Side-chain replacements in a nanobody against a putative Bacteroidota nucleotidyltransferase

The target, a putative nucleotidyltransferase from Bacteroidota or possibly one domain of it: MEIINIHTKTLERLCQKYSVKRMYVFGSVTTPLFTQESDLDFLIDFDDKLDFATYANNFFLLQEELSNLFHRKIDLITEKSLRNPYLIESINASKKMIYGSE

The starting nanobody (VHH): EVQLVESGGGLVQAGGSLRLSCAASGFTLSLSYSTWYRQAPGKEREWVAAINVLGTTTYADSVKGRFTISRDNSKNTVYLQMNSLKPEDTAVYYCNVEVLDEYFILLDYWGQGTQVTVSS

Co-folded model of the target and the binder:
Amino acid sequence: MEIINIHTKTLERLCQKYSVKRMYVFGSVTTPLFTQESDLDFLIDFDDKLDFATYANNFFLLQEELSNLFHRKIDLITEKSLRNPYLIESINASKKMIYGSE
Amino acid sequence: EVQLVESGGGLVQAGGSLRLSCAASGFTLSLSYSTWYRQAPGKEREWVAAINVLGTTTYADSVKGRFTISRDNSKNTVYLQMNSLKPEDTAVYYCNVEVLDEYFILLDYWGQGTQVTVSS
Repeated sequence: MEIINIHTKTLERLCQKYSVKRMYVFGSVTTPLFTQESDLDFLIDFDDKLDFATYANNFFLLQEELSNLFHRKIDLITEKSLRNPYLIESINASKKMIYGSE
Repeated sequence: EVQLVESGGGLVQAGGSLRLSCAASGFTLSLSYSTWYRQAPGKEREWVAAINVLGTTTYADSVKGRFTISRDNSKNTVYLQMNSLKPEDTAVYYCNVEVLDEYFILLDYWGQGTQVTVSS
């Protein structure tokens, strides 16, 4: 979690820039298994008002900026894309909110 | 059916040029993130160039100034223009395209690769 906490202000700015309503981290970054080789896993929810073209643009631009910020592979998942109940359960077990409320 | 088909590879002398094409069918490239990778025998796959959804391009240091990535939405094709080719550019070149589908699911497509061989 230290790698996330170092960048709190930048992450807030990115969330505002790309209309992200909530952002979580999950997976290895929340555990002692996290290494310099580990991917960073983010779960986000965009503003409900975004049309598909804006949603797609913001998704890929945010993914690119996160990759540049953390210098590693970023797995970016949106709440709208979650369908697999086993993946949902796994994410919910480890997720920690880093931007937004409730 | 979704396909990415790479073409334009071949044998070329050092200092020469090739243009690789990556033609997409079954989806549109207009809201995509496209990347070229390469892999030489016995080496790890290497990132080469990318073009983002806005058309902004980025390049690996080893190819800057020599390679140009572009996207032509009317032909639904991504290109890699390779100039001033060197023997160390010899590799199989792969096209990768990321796109969101109508259900907001990230789709990640790869071509089968095209061989580029640069002789000295």

The site is largely helical. Target F52, Y55, F59 and F60 form an aromatic surface, with the polar N57, Q63 and E64 nearby. The starting binder meets it with L31 and Y33 in CDR1, N52, V53 and L54 in CDR2, and E98, L100, F104 and L106 in CDR3. Numbering runs sequentially along each chain and follows no antibody scheme.

All structures and outcomes here are computed predictions, untested by experiment. Each mutant is made from and compared with the baseline, the best design up to that point.

Y33R gives a better predicted binder and becomes the baseline. The tyrosine rests against target F60, and arginine keeps that contact while adding a hydrogen bond to target Q63. The gain probably comes from pairing packing with a polar contact.

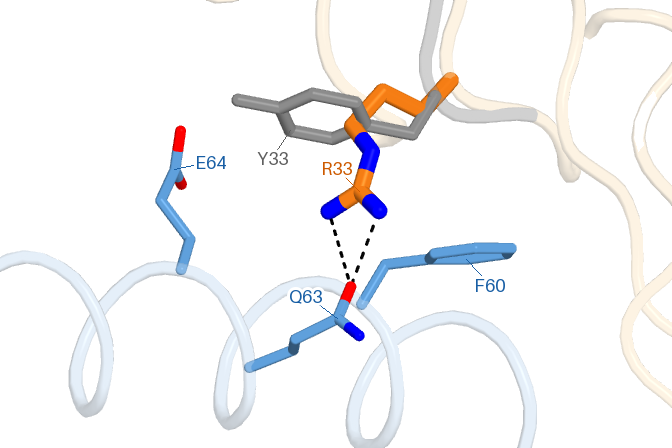
Y33R beside target F60, Q63 and E64, with the old side chain in gray, the new one in orange and target residues in blue. In every panel, a dashed line is a polar contact in that particular model; the description keeps to bonds found in a majority of the models.

L31F, V99L and L106P together score above the baseline and are carried forward. Position 31 still lies against target F52 and A53, position 99 still only grazes F60, and proline keeps the leucine's contact with F59 but loses F60. Elsewhere, binder R33 trades its bond to target Q63 for a salt bridge with E64, binder N52 moves its hydrogen bond from E64 to N57, and binder V53 shifts from target L61 to A53. No single replacement can take the credit.

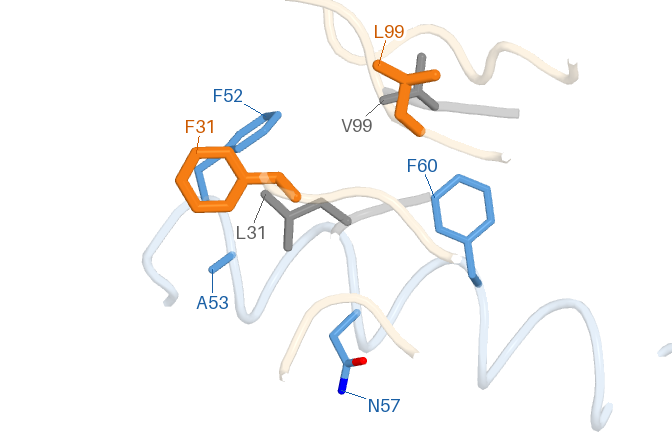
L31F and V99L with target F52, A53, N57 and F60.

R33P ranks far worse. Proline still touches target F60 but loses the arginine's hydrogen bond to the F60 backbone and its salt bridge with E64, and binder F31 comes off target F52. Binder N52 returns to E64, evidently without compensating. The missing polar group is a likely cause, and proline may also strain the backbone.

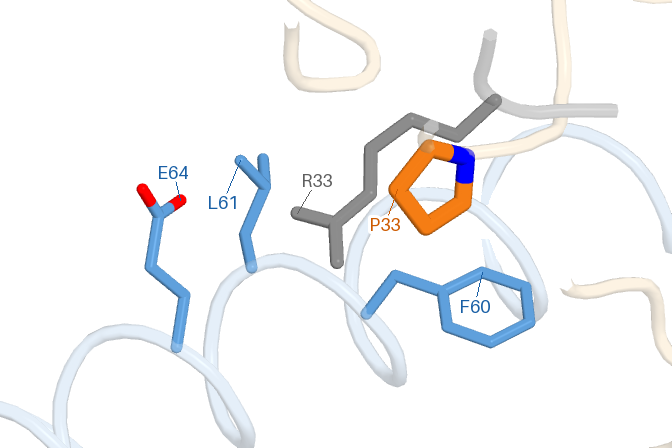
R33P near target F60, L61 and E64.

With N52D, L100F, D101N and P106G, predicted affinity is much lower. Binder D52 keeps the hydrogen bond to target N57, F100 covers the same residues as leucine did, and position 101 stays marginal. The clear loss is at 106, where glycine no longer holds target F59. A looser loop or crowding by the new ring could also contribute.

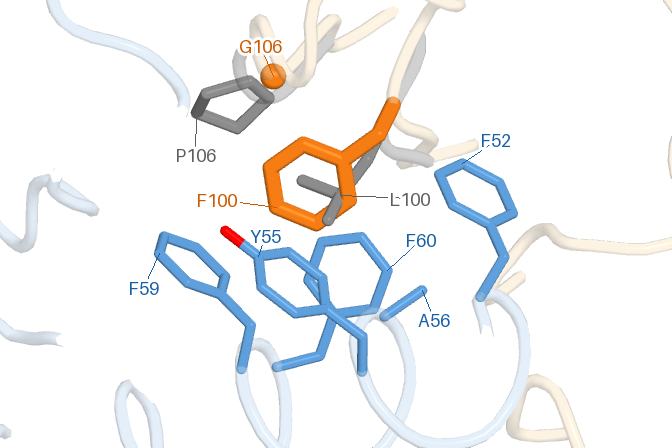
L100F and P106G with target F52, Y55, F59 and F60.

P106D alone makes a poorer predicted binder. Proline touches target F59, whereas aspartate touches F60 as well, so the wider contact does not help. Placing a carboxylate against aromatic rings probably costs more in lost hydration than it returns in packing.

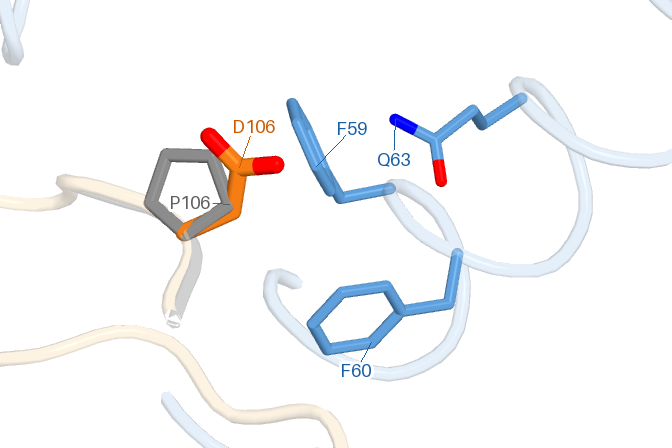
P106D beside target F59, F60 and Q63.

The mutant carrying V53E, L54Q and F104Y scores far below the baseline. Both CDR2 positions lose target A53, position 53 gives up its backbone hydrogen bond to target N57, and glutamine only brushes N57. Tyrosine at 104 keeps the phenylalanine's partners. This suggests that the CDR2 pair suits nonpolar side chains, though a cost from the added hydroxyl cannot be excluded.

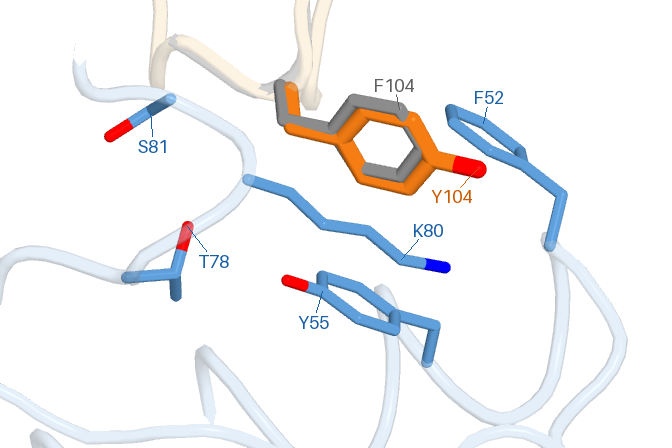
F104Y among target F52, Y55, K80 and S81.

Combining R33K, V53S, Y103Q and F104V yields a far poorer predicted binder. In the baseline, R33 bridges to target E64, V53 sits against target A53, A56 and N57, Y103 lies on R83, and F104 meets target F52, Y55, K80 and S81. The mutant cannot be placed reliably on the target, so its contacts offer no explanation. Shrinking several packing side chains at once may be the cause.

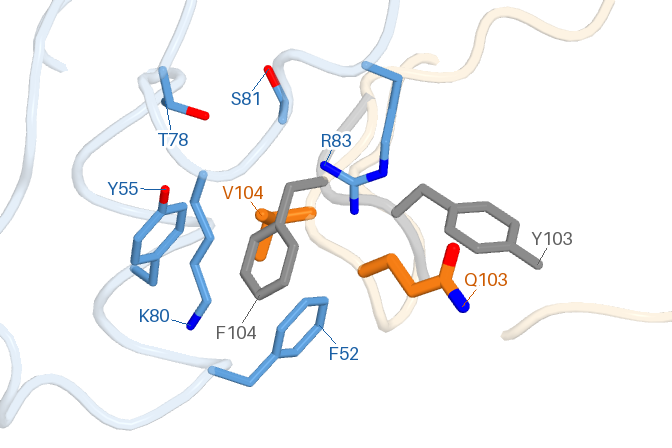
F104V and Y103Q with target F52, Y55, K80 and R83.

F31V, R33W, L99M and L100F as a set rank far worse. The binding geometry is again too uncertain to read. The replacements remove the ring that lies on target F52 and A53, take away the charge facing E64 and add bulk at position 100, any of which might matter.

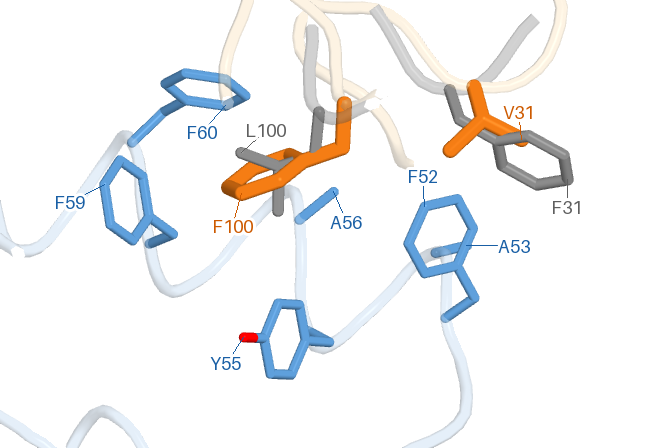
L100F and F31V with target F52, A53, Y55, F59 and F60.

E102R leaves predicted affinity about the same and is not kept. Neither side chain at this CDR3 position has a lasting contact with the target, which presumably explains why the charge can be reversed.

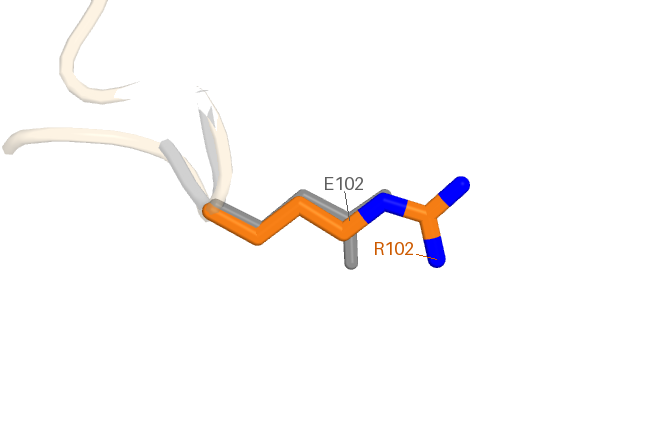
E102R, with no target residue near enough to be drawn.

Under R33Y, E98M and F104G, the modelled interface deteriorates sharply. Tyrosine at 33 touches target F60 and L61 and hydrogen-bonds to E64, while methionine stays on F60 as glutamate did. Glycine gives up the phenylalanine's packing against target F52, Y55 and K80 and scarcely reaches S81, and binder L100 also loses target F52. The missing ring is the leading suspect.

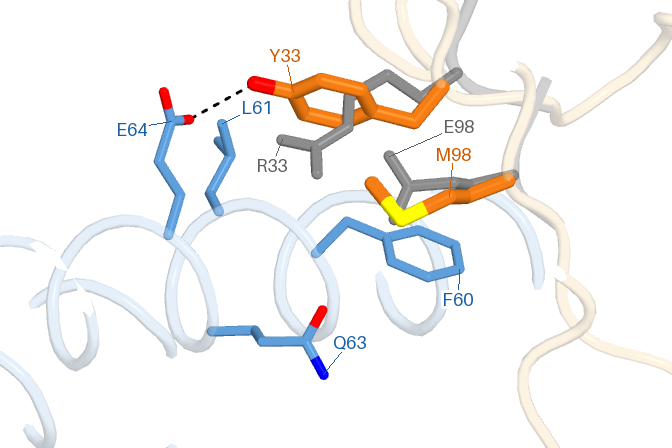
R33Y and E98M near target F60, L61, Q63 and E64.

R33Y by itself scores about level with the baseline, which keeps arginine. A hydrogen bond to target E64 and contact with L61 appear to make up for the lost salt bridge and bond to the F60 backbone. The starting tyrosine lacked this bond to E64, which may be why arginine helped there. The result also points to E98M, F104G or both as the source of the preceding loss.

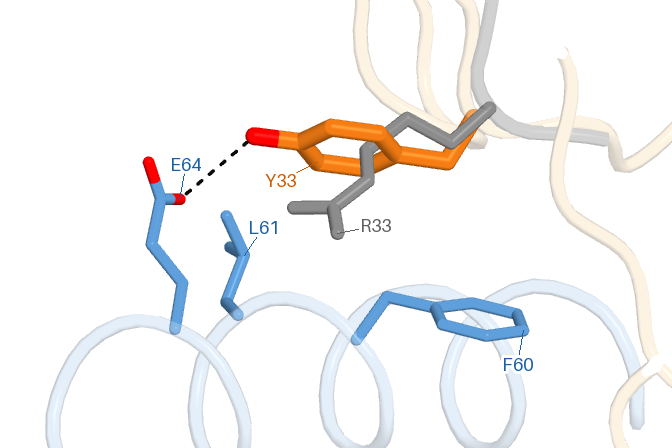
R33Y beside target F60, L61 and E64.

With S30D, R33Y, N52R and E98K, the modelled interface improves, and this mutant becomes the baseline. Position 52 exchanges its hydrogen bond to target N57 for packing on L61 and a salt bridge with E64, which also accepts a hydrogen bond from binder Y33. Lysine at 98 stays on target F60, D30 makes no stable contact, and binder V53 loses its backbone bond to N57. Since R33Y alone is neutral, the gain probably needs one or more of the others, perhaps through added positive charge around E64.

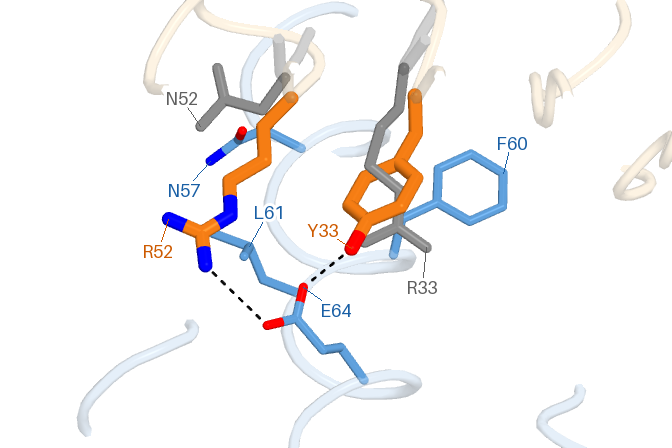
R33Y and N52R with target N57, F60, L61 and E64.

Predicted affinity is lower after R52E, K98R, L99Y and L100F. Glutamate at 52 still touches target L61 but loses the salt bridge with E64, and binder Y33 loses its bond there too. Arginine at 98 picks up E64 and Q63, while positions 99 and 100 keep their partners. An acid near E64 or the larger side chain at 100 may outweigh the new bonds.

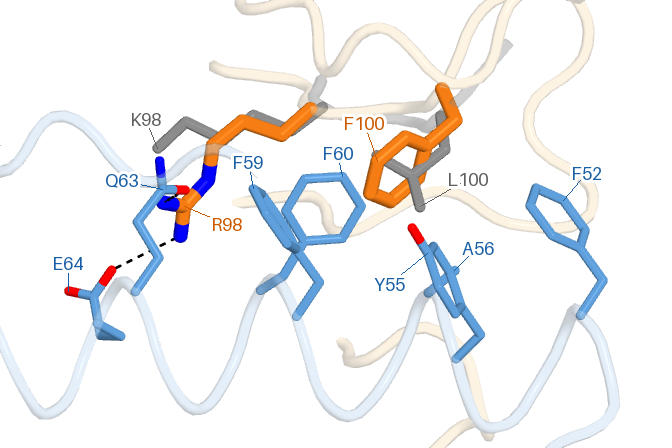
L100F and K98R with target F52, Y55, F59, F60, Q63 and E64.

F31I, L54Y, D101L and F104L together rank far below the baseline. Isoleucine at 31 and leucine at 104 touch the same residues as the rings they replace. Tyrosine at 54 gains hydrogen bonds to target T54 but loses a backbone bond to N57, and position 101 loses its faint contact with target F52. These changes do not readily explain so large a drop, although aliphatic side chains may cover the aromatic surface less well.

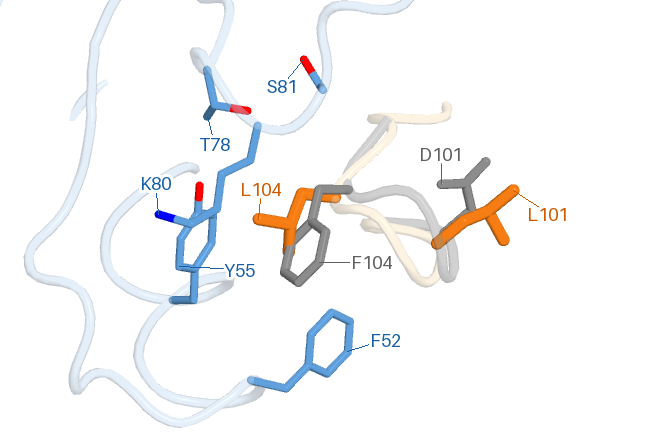
F104L and D101L near target F52, Y55 and K80.

K98R alone ranks about the same, so lysine stays. Both side chains lie on target F60, and the arginine's extra hydrogen bond to Q63 brings no evident benefit. Either long, basic residue seems to serve.

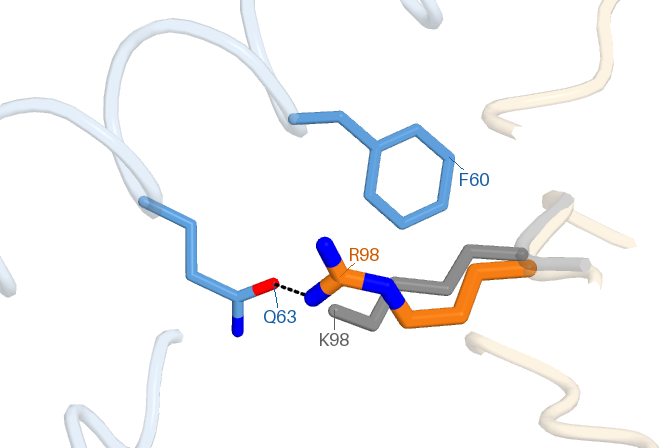
K98R beside target F60 and Q63.

The combination of K98F, F104Y and I105L scores below the baseline. Positions 98 and 104 keep their partners and leucine at 105 makes firmer contact with target S81, but binder Y103 leaves target R83. That loss, the removed charge at 98 or the hydroxyl at 104 could each be responsible.

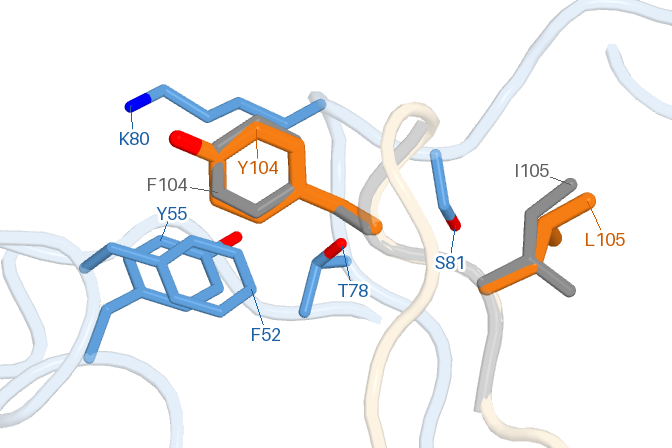
F104Y and I105L with target F52, Y55, K80 and S81.

Y33P, F104P and I105V produce a much poorer predicted binder. Proline at 33 keeps target F60 but loses the hydrogen bond to E64. Proline at 104 leaves target F52, Y55 and K80 for I77, position 105 loses its light touch on S81, and binder Y103 comes off R83. Both the polar and aromatic parts of the interface seem to suffer.

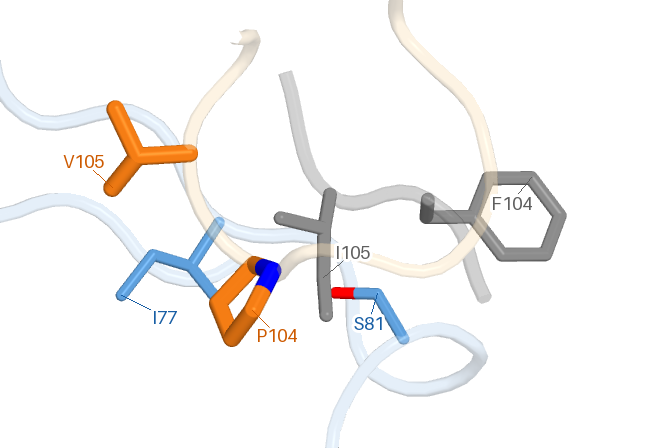
F104P and I105V near target I77 and S81, with the old binder laid onto the new pose.

The best design overall is the baseline set by S30D, R33Y, N52R and E98K. It ranks far better than the start, and its interface is predicted with confidence. Its net replacements are S30D, L31F, N52R, E98K, V99L and L106P, with position 33 back at tyrosine.

Its sequence: EVQLVESGGGLVQAGGSLRLSCAASGFTLDFSYSTWYRQAPGKEREWVAAIRVLGTTTYADSVKGRFTISRDNSKNTVYLQMNSLKPEDTAVYYCNVKLLDEYFIPLDYWGQGTQVTVSS

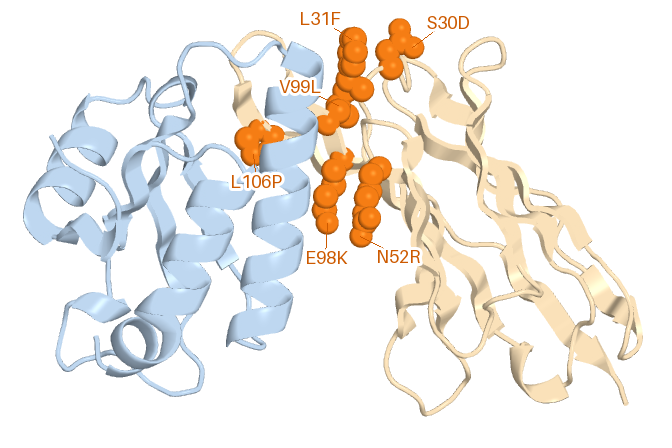
The whole final complex, with the target in pale blue, the binder in pale orange and side chains that differ from the start as orange spheres.

The predictions favor nonpolar cover for the target's aromatic surface. Binder L100 spans target F52, Y55, A56, F59 and F60, and binder F104 lies against F52, Y55 and K80. Binder F31, Y103 and P106 add packing, while V53 and L54 cover the area around target N57. Every mutant that alters L100, F104 or that CDR2 pair ranks worse, though always alongside other replacements.

Around target E64, the predictions favor hydrogen-bond donors and positive charge: tyrosine or arginine at binder position 33 and, in the best combination, Y33 with arginine at 52 and lysine or arginine at 98. Position 102 tolerates either charge. The clearest things to avoid are proline at 33 and aspartate at 106, each unfavorable alone. With less certainty, the predictions also disfavor acids at binder 52 and 53, phenylalanine at 100 and loss of the ring at 104.